# Nanobody mutations against a bacterial cupin domain-containing protein

The target is a cupin domain-containing protein from bacteria.

Target sequence: MSQLKWTELTGSNGIMYANVRGDLTGKAPYEAFVLFPAGRDNPTHHHTQSLPTVVVQGTFYAVIDGKRTEYPAGSFYDLPAGLVHESGCVAGMNCLLFQYQSGGFDLVTK

Starting nanobody, numbered sequentially along the chain: QVQLQESGGGLVQAGGSLRLSCAASGNTSSLILMGWYRQAPGKEREFVAAILREGITLYADSVKGRFTISRDNAKNTVYLQMNSLKPEDTAVYYCASRFSEYWGQGTQVTVSS

Modelled complex:
């Protein structure tokens, strides 16, 4: 990870990102790593675009319609645009994600 | 579709070295991230190393300094040079692209004490 430039995601209190191509915070296509501290949760939210996600390290979870699914290292998932969910990093190990989008990243809370 | 074929596994003494190869075929233009995972019997699959088409590398802490991942984009092949092997490295090693979407069948690495 020594070649990546890590920046704290504004307002996230400790979630970091590193752009590989483009800018995760912009409106254009991007490829980026996202690092969640172990045990770090996101509140209930959705995205305006699908969000293809590779779980590189750690176990990430999502809760959709009350059903919790865990995504261990090596998992891939792609949540549909507009799908409301909770998510977060299971305690024990930091979660390293790789995300790529045709449009910009967002997180829309209720 | 992408097909991944691992090779280079085998039996080696502790302290020894092996070099794994993963040849990708099919629609390889979309292979942004390739990597290696491993699974020992009775354990969960764990991340080993990954490499981006731009050459940026990532390693699990347990292998950092001993393993080196490299990529030949012209041949669509990823390599894992494993040095200073330990019995704890014994596992089936899987090549993956876009993680979980495309996986090879695995290659066994056994490190004797």
């Amino acid at each position: 990870m020594s070649q990546l430039k890590w920046t704290e995601l504004t307002g996230s209190n400790g979630i970091m990102y590193a752009n590989v191509r483009g800018d995760l915070t912009g409106k254009a296509p991007y490829e980026a790593f996202v690092l969640f501290p172990a045990g770090r949760d996101n509140p209930t939210h959705h995205h305006t675009q699908s969000l293809p996600t590779v779980v590189v390290q750690g176990t990430f979870y999502a809760v959709i319609d009350g059903k919790r699914t865990e995504y261990p290292a090596g998992s891939f998932y792609d949540l549909p645009a507009g799908l409301v969910h909770e998510s977060g990093c299971v305690a024990g190990m930091n979660c390293l994600l790789f995300q790529y989008q045709s449009g910009g990243f967002d997180l829309v809370t209720k | 579709q992408v097909q991944l074929q691992e090779s280079g596994g085998g039996l080696v003494q502790a302290g020894g070295s092996l070099r794994l190869s993963c040849a990708a075929s099919g629609n390889t233009s979309s292979l942004i991230l390739m990597g290696w995972y491993r699974q020992a019997p009775g354990k969960e699959r764990e991340f080993v190393a990954a490499i981006l088409r731009e050459g940026i590398t990532l390693y699990a802490d347990s292998v950092k300094g001993r393993f080196t991942i490299s990529r030949d984009n012209a041949k669509n092949t990823v390599y894992l040079q494993m040095n200073s092997l330990k019995p704890e490295d014994t596992a089936v090693y899987y090549c993956a692209s876009r993680f979980s979407e495309y996986w090879g069948q695995g290659t066994q690495v056994t490190v004797s004490s």

All structures here are computed, and every effect on binding reflects a structure prediction model's assessment of the interface, not a measurement.

## L58→V and R98→L

The nanobody's L58, in CDR2, packs against target F33, and its R98, in CDR3, hydrogen-bonds to target Y100. Changed to valine and leucine, they give a mutant that comes out far ahead in the prediction and becomes the working design.

V58 keeps target F33 and adds L96, while L98 settles against target V54 and G74. The nanobody's S100 loses a backbone hydrogen bond to target G74. Nonpolar side chains probably suit these hydrophobic strands, though neither mutation can be credited alone.

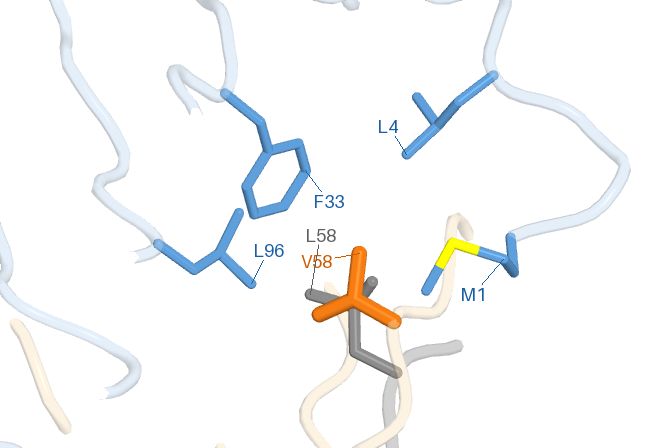
L58→V near target L4, F33 and L96, with the old side chain gray, the new one orange and target residues blue. Only one of the repeated predictions is pictured each time, with dashes for its possible hydrogen bonds; only those that persist from model to model count as bonds in the text.

## F99→I and S100→R

In CDR3, F99 rests on target V54, F76 and F98, while S100 has no steady contact. The calculation favors this mutant, and both mutations carry forward.

I99 touches target F76 and Y100, R100 lies against F76, and the nanobody's E101 gains a hydrogen bond to that residue's backbone. Arginine's long aliphatic stem may help by covering a ring that serine did not engage.

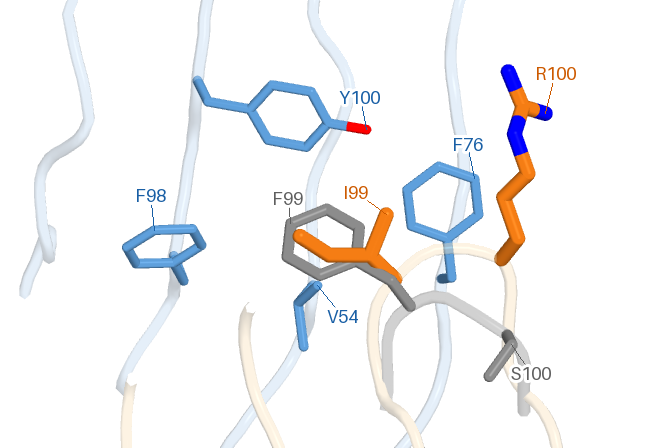
F99→I and S100→R with target V54, F76, F98 and Y100.

## I99→Y and R100→L

Both of these CDR3 residues contact target F76, and I99 also reaches target Y100. With tyrosine and leucine in their places, the mutant comes out behind in the prediction and is dropped.

Both replacements still touch F76, but Y99 misses target Y100, and the nanobody's L33 leaves target V54. The larger ring may fit less well among the target's aromatics.

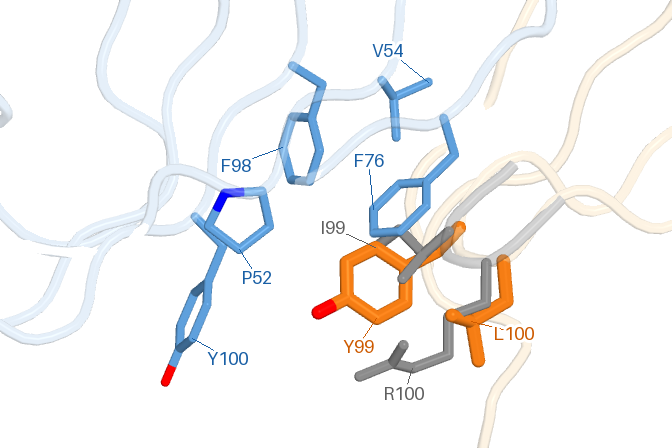
I99→Y and R100→L beside target V54, F76, F98 and Y100.

## I32→Y and E101→P

I32, in CDR1, has no lasting contact in the working design. E101, in CDR3, touches target S75 and hydrogen-bonds to the backbone of F76. The mutant is favored by the calculation and takes over as the working design.

Y32 packs against target F98 and E31 and hydrogen-bonds to the latter. P101 rests on target F76, and the nanobody's R100 gains a salt bridge to target D78, although its E54 loses one to target R21. Tyrosine plausibly suits a spot where an acid adjoins an aromatic ring, and proline may steady CDR3.

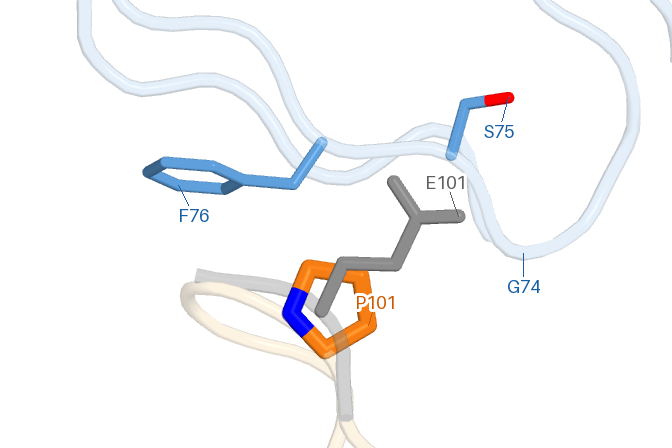
E101→P alongside target G74, S75 and F76.

## L98→N and P101→S

L98 sits against target V54 and G74, and P101 against target F76. This polar pair falls far behind in the prediction and is not kept.

N98 retains only target V54, and S101 merely grazes the surface. The nanobody's I99 and R100 both leave target F76, and the salt bridge to D78 disappears. The loop seems to depend on nonpolar packing, proline's rigidity or both.

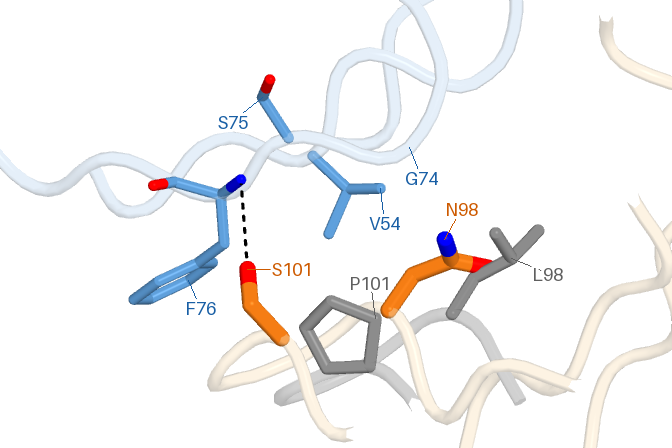
L98→N and P101→S with target V54, G74, S75 and F76.

## L52→Y and I56→L

In CDR2, L52 meets target V20, F33 and F98, while I56 lies on target L4 and V20. The calculation disfavors the mutant, so the working design stands.

L56 preserves isoleucine's contacts. Y52 gives up target F33 and hydrogen-bonds to E31, while the nanobody's Y32 loses both E31 and F98. The new tyrosine appears to displace the existing one.

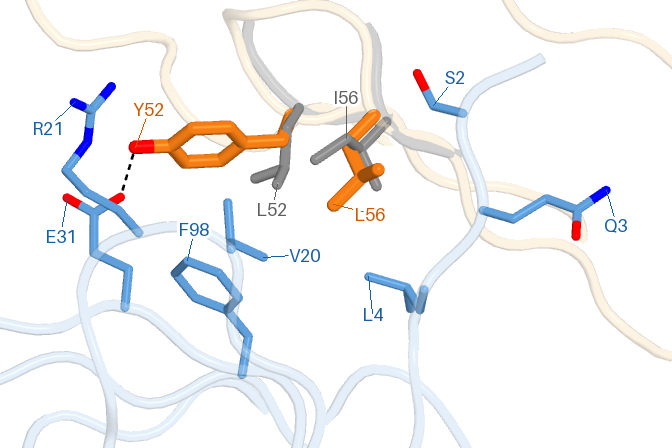
L52→Y and I56→L near target L4, V20, E31 and F98.

## L52→I and I99→V

L52 spans target V20, F33 and F98, and I99 bridges target F76 and Y100. These conservative mutations come out behind in the prediction and are discarded.

I52 no longer reaches target F98, and V99 misses target F76. The nanobody's R100 loses target F76 and D78, though its E54 regains the salt bridge to R21. Branching and length seem to matter even among similar hydrophobic residues.

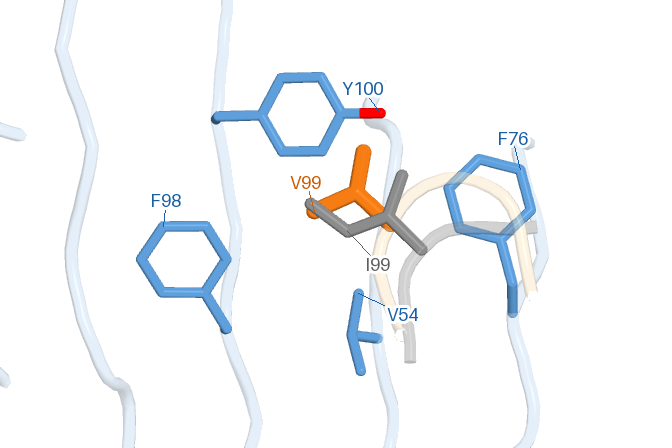
I99→V with target V54, F76, F98 and Y100.

## L98→Y and I99→S

These CDR3 neighbors contact target V54 and G74 through L98, and target F76 and Y100 through I99. The mutant is strongly disfavored by the calculation and is set aside.

Y98 holds only target V54, and S99 finds no stable partner. The nanobody's R100 and P101 also come off target F76. A bulky ring beside a small polar residue probably unseats the loop.

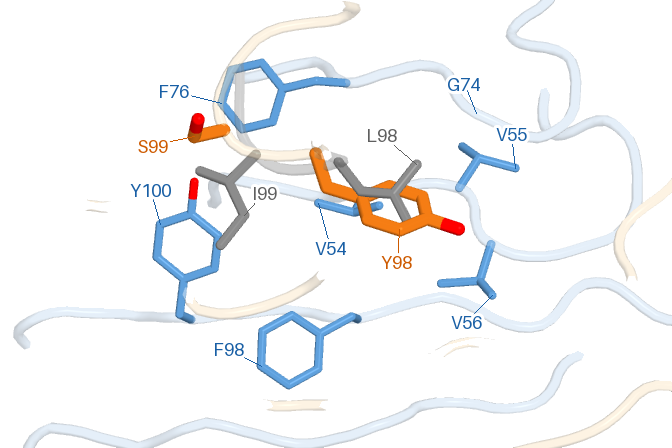
L98→Y and I99→S among target V54, G74, F76 and Y100.

## I56→P and I99→L

I56 covers target L4 and V20, and I99 covers target F76 and Y100. The prediction puts this mutant behind, leaving the working design unchanged.

P56 loses target V20, and L99 trades target F76 for F98. The nanobody's L33 and L98 both leave target V54. Proline may lack the reach, and leucine's different branching may shift the nearby packing.

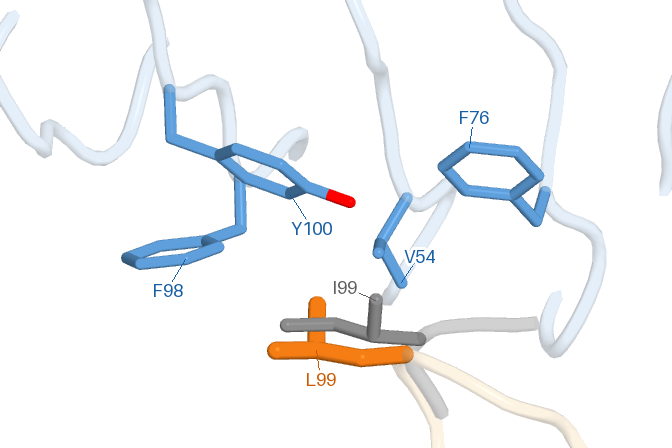
I99→L beside target V54, F76, F98 and Y100.

## L33→A and I99→V

L33, in CDR1, packs against target V54 and F98, while I99 touches target F76 and Y100. With both shortened, the mutant comes out far behind in the prediction and is dropped.

The model cannot place this nanobody with confidence, so no new contacts can be read. I99→V cost less when paired with L52→I, which suggests, without proving, that L33 supplies important hydrophobic bulk.

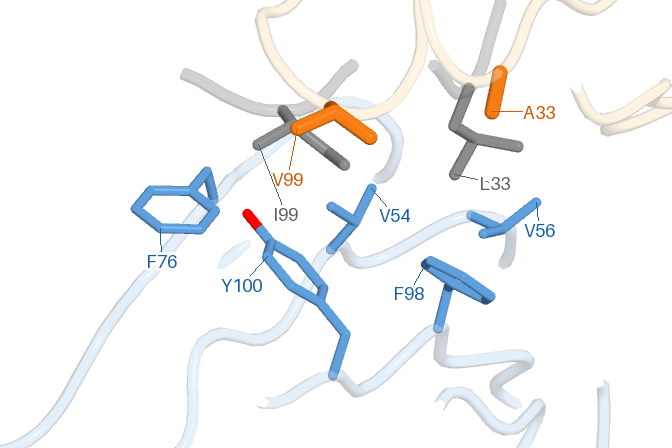
L33→A and I99→V with target V54, V56, F76, F98 and Y100.

## Y32→L and P101→I

Y32 hydrogen-bonds to target E31 and packs against it and F98, while P101 contacts target F76. The calculation heavily disfavors this pair, and neither is retained.

L32 keeps target F98 but loses E31. I101 touches target S75 and F76, yet the nanobody's I99 slips from F76. Hydrophobicity alone apparently cannot replace tyrosine's hydroxyl, proline's backbone constraint or both.

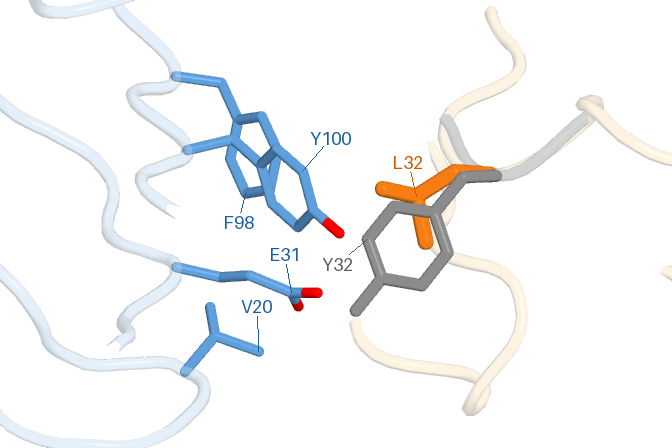
Y32→L near target V20, E31, F98 and Y100.

## I56→M and R100→M

I56 lies against target L4 and V20. R100 rests on target F76 and forms a salt bridge with D78. The double methionine mutant comes out behind in the prediction and goes no further.

M56 keeps its partners and adds target S2. M100 still covers target F76 but cannot pair with D78, and the nanobody's L98 loses target V54 and G74. The missing charge is one plausible cause.

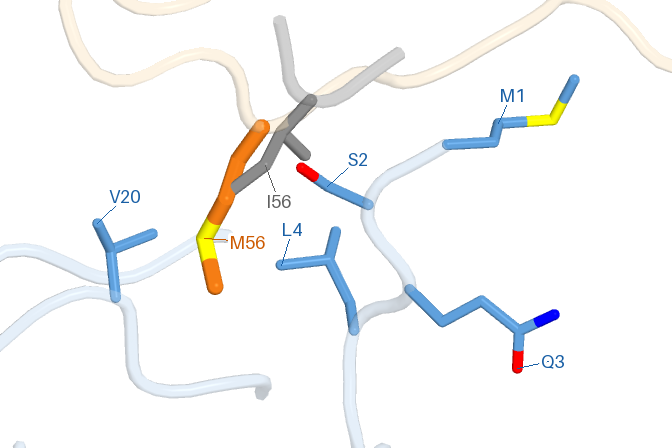
I56→M with target S2, L4 and V20.

## I56→V and P101→N

I56 reaches target L4 and V20, while P101 leans on target F76. This mutant is disfavored by the calculation, and the working design stays.

The shorter valine keeps only target L4, and N101 just brushes target G74. As in the P101→S mutant, the nanobody's I99 and R100 leave target F76 and the D78 salt bridge breaks, consistent with proline holding this stretch in place.

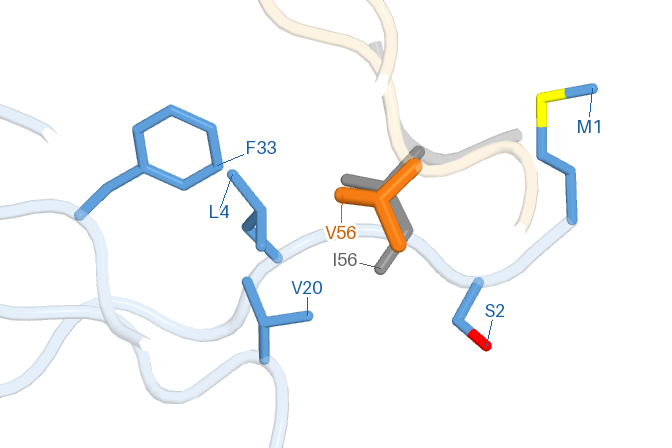
I56→V near target L4, V20 and F33.

## Y32→L and L52→D

Both old residues contact target F98. Y32 also hydrogen-bonds to target E31, and L52 also meets target V20 and F33. The prediction places the mutant far behind, and it is discarded.

L32 touches target E31 and F98 without a hydrogen bond, and D52 only skims V20. A carboxylate is probably a poor match for a hydrophobic patch next to acidic E31.

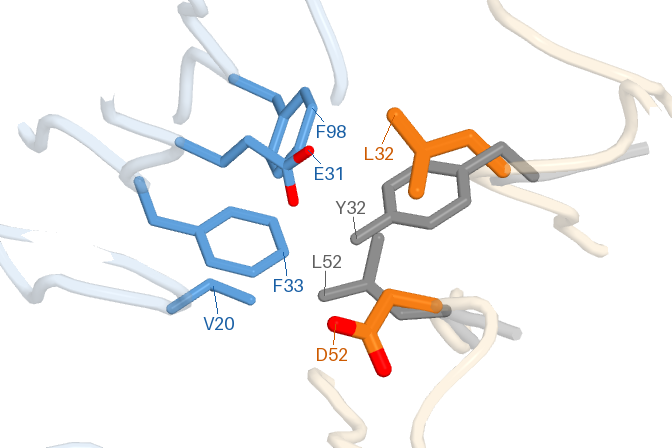
Y32→L and L52→D with target V20, E31, F33 and F98.

## L52→W and L98→F

L52 packs against target V20, F33 and F98, and L98 against target V54 and G74. Enlarging both to aromatics is strongly disfavored by the calculation, so the leucines remain.

W52 swaps target F33 for E31, and the nanobody's Y32 loses its contacts, as it did with L52→Y. Crowding is a likely explanation. The new phenylalanine keeps leucine's partners, so its contacts reveal no cost of its own.

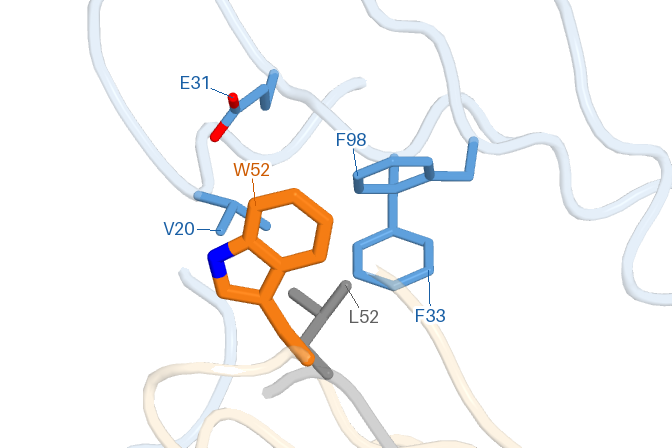
L52→W among target V20, E31, F33 and F98.

## A50→V and L98→S

A50, in CDR2, makes only glancing contact with target V56, while L98 sits on target V54 and G74. The mutant lands far behind in the prediction and is not carried forward.

V50 now packs against target V56, but S98 loses target G74. The nanobody's L33 leaves target V54, and its I99 and R100 leave target F76. Serine may be too small and polar to seat CDR3, though a cost from valine cannot be excluded.

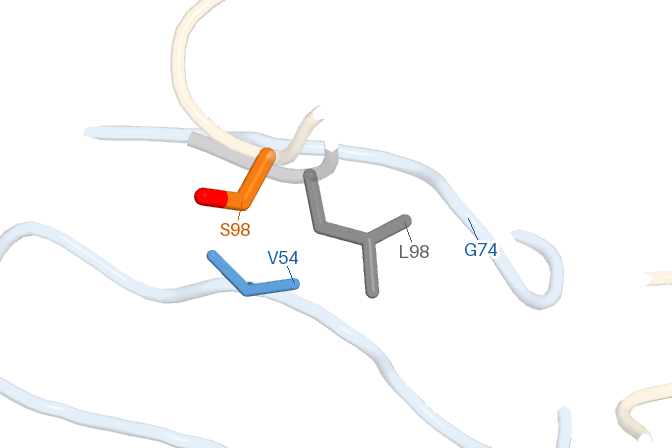
L98→S beside target V54 and G74.

## L98→I and I99→L

This exchange involves L98, on target V54 and G74, and I99, on target F76 and Y100. The calculation disfavors it by a wide margin, and the working design holds.

I98 hardly reaches the target, and L99 moves to target V54 and F98. The nanobody's framework Y37 also loses target A73 and G74. Composition is unchanged, so side-chain shape is the likely cause.

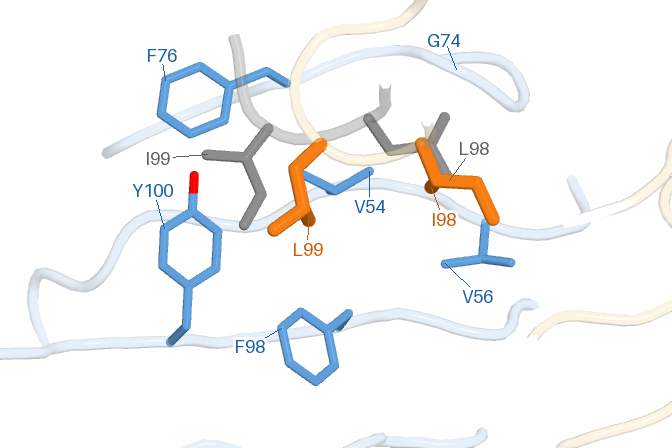
L98→I and I99→L with target V54, G74, F76, F98 and Y100.

## Y32→R and L33→M

In CDR1, Y32 engages target E31 and F98, and L33 packs against target V54 and F98. This mutant comes out behind in the prediction and is dropped.

R32 forms a salt bridge with target E31, but loses F98 and approaches the like charge of target R21. M33 trades target V54 for F33. The new ion pair probably does not repay the lost packing and possible repulsion.

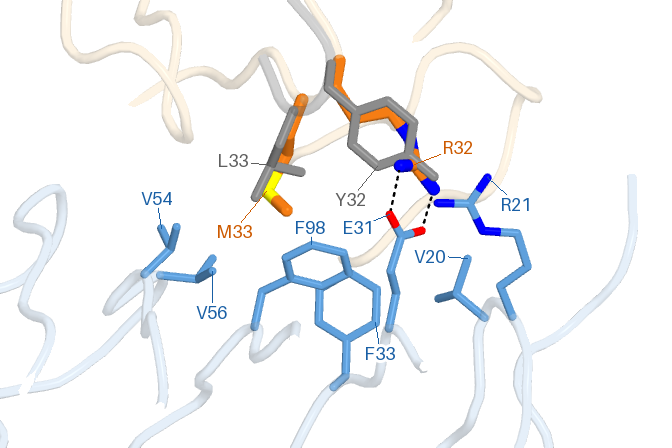
Y32→R and L33→M near target R21, E31, F33, V54 and F98.

## The final design and what the target wants

The best design overall carries I32→Y, L58→V, R98→L, F99→I, S100→R and E101→P. It comes out far ahead of the start in the prediction, with a confidently modelled interface.

Final sequence: QVQLQESGGGLVQAGGSLRLSCAASGNTSSLYLMGWYRQAPGKEREFVAAILREGITVYADSVKGRFTISRDNAKNTVYLQMNSLKPEDTAVYYCASLIRPYWGQGTQVTVSS

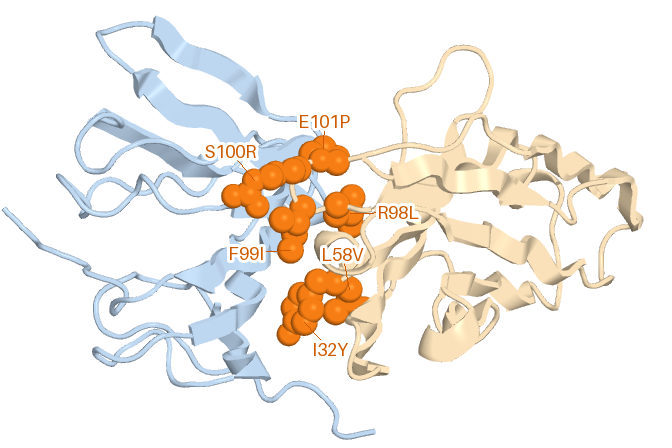
The final complex, with the target pale blue, the nanobody pale orange and side chains that differ from the start as orange spheres.

The predictions favor closely fitted aliphatic side chains over the target's hydrophobic strands, though paired mutations leave each position's share uncertain. In CDR1 and CDR2, that means L33 on target V54 and F98, L52 on target V20, F33 and F98, I56 on target L4 and V20, and V58 on target F33 and L96. In CDR3, it means L98 on target V54 and G74, followed by I99, R100 and P101 gathered around target F76.

The favored polar groups come with packing. The nanobody's Y32 hydrogen-bonds to target E31 while covering F98, and its R100 pairs with target D78 while covering F76. Framework residues Y37, F47 and W103, never mutated here, add contacts around target V56, Q57, A73 and G74.

The calculations argue against aromatics at nanobody positions 52, 98 and 99, small or polar replacements in the hydrophobic contacts, and giving up Y32, R100 or P101. Even exchanges between leucine and isoleucine appear only in disfavored mutants, so the predicted preference is for a particular shape as well as for hydrophobicity.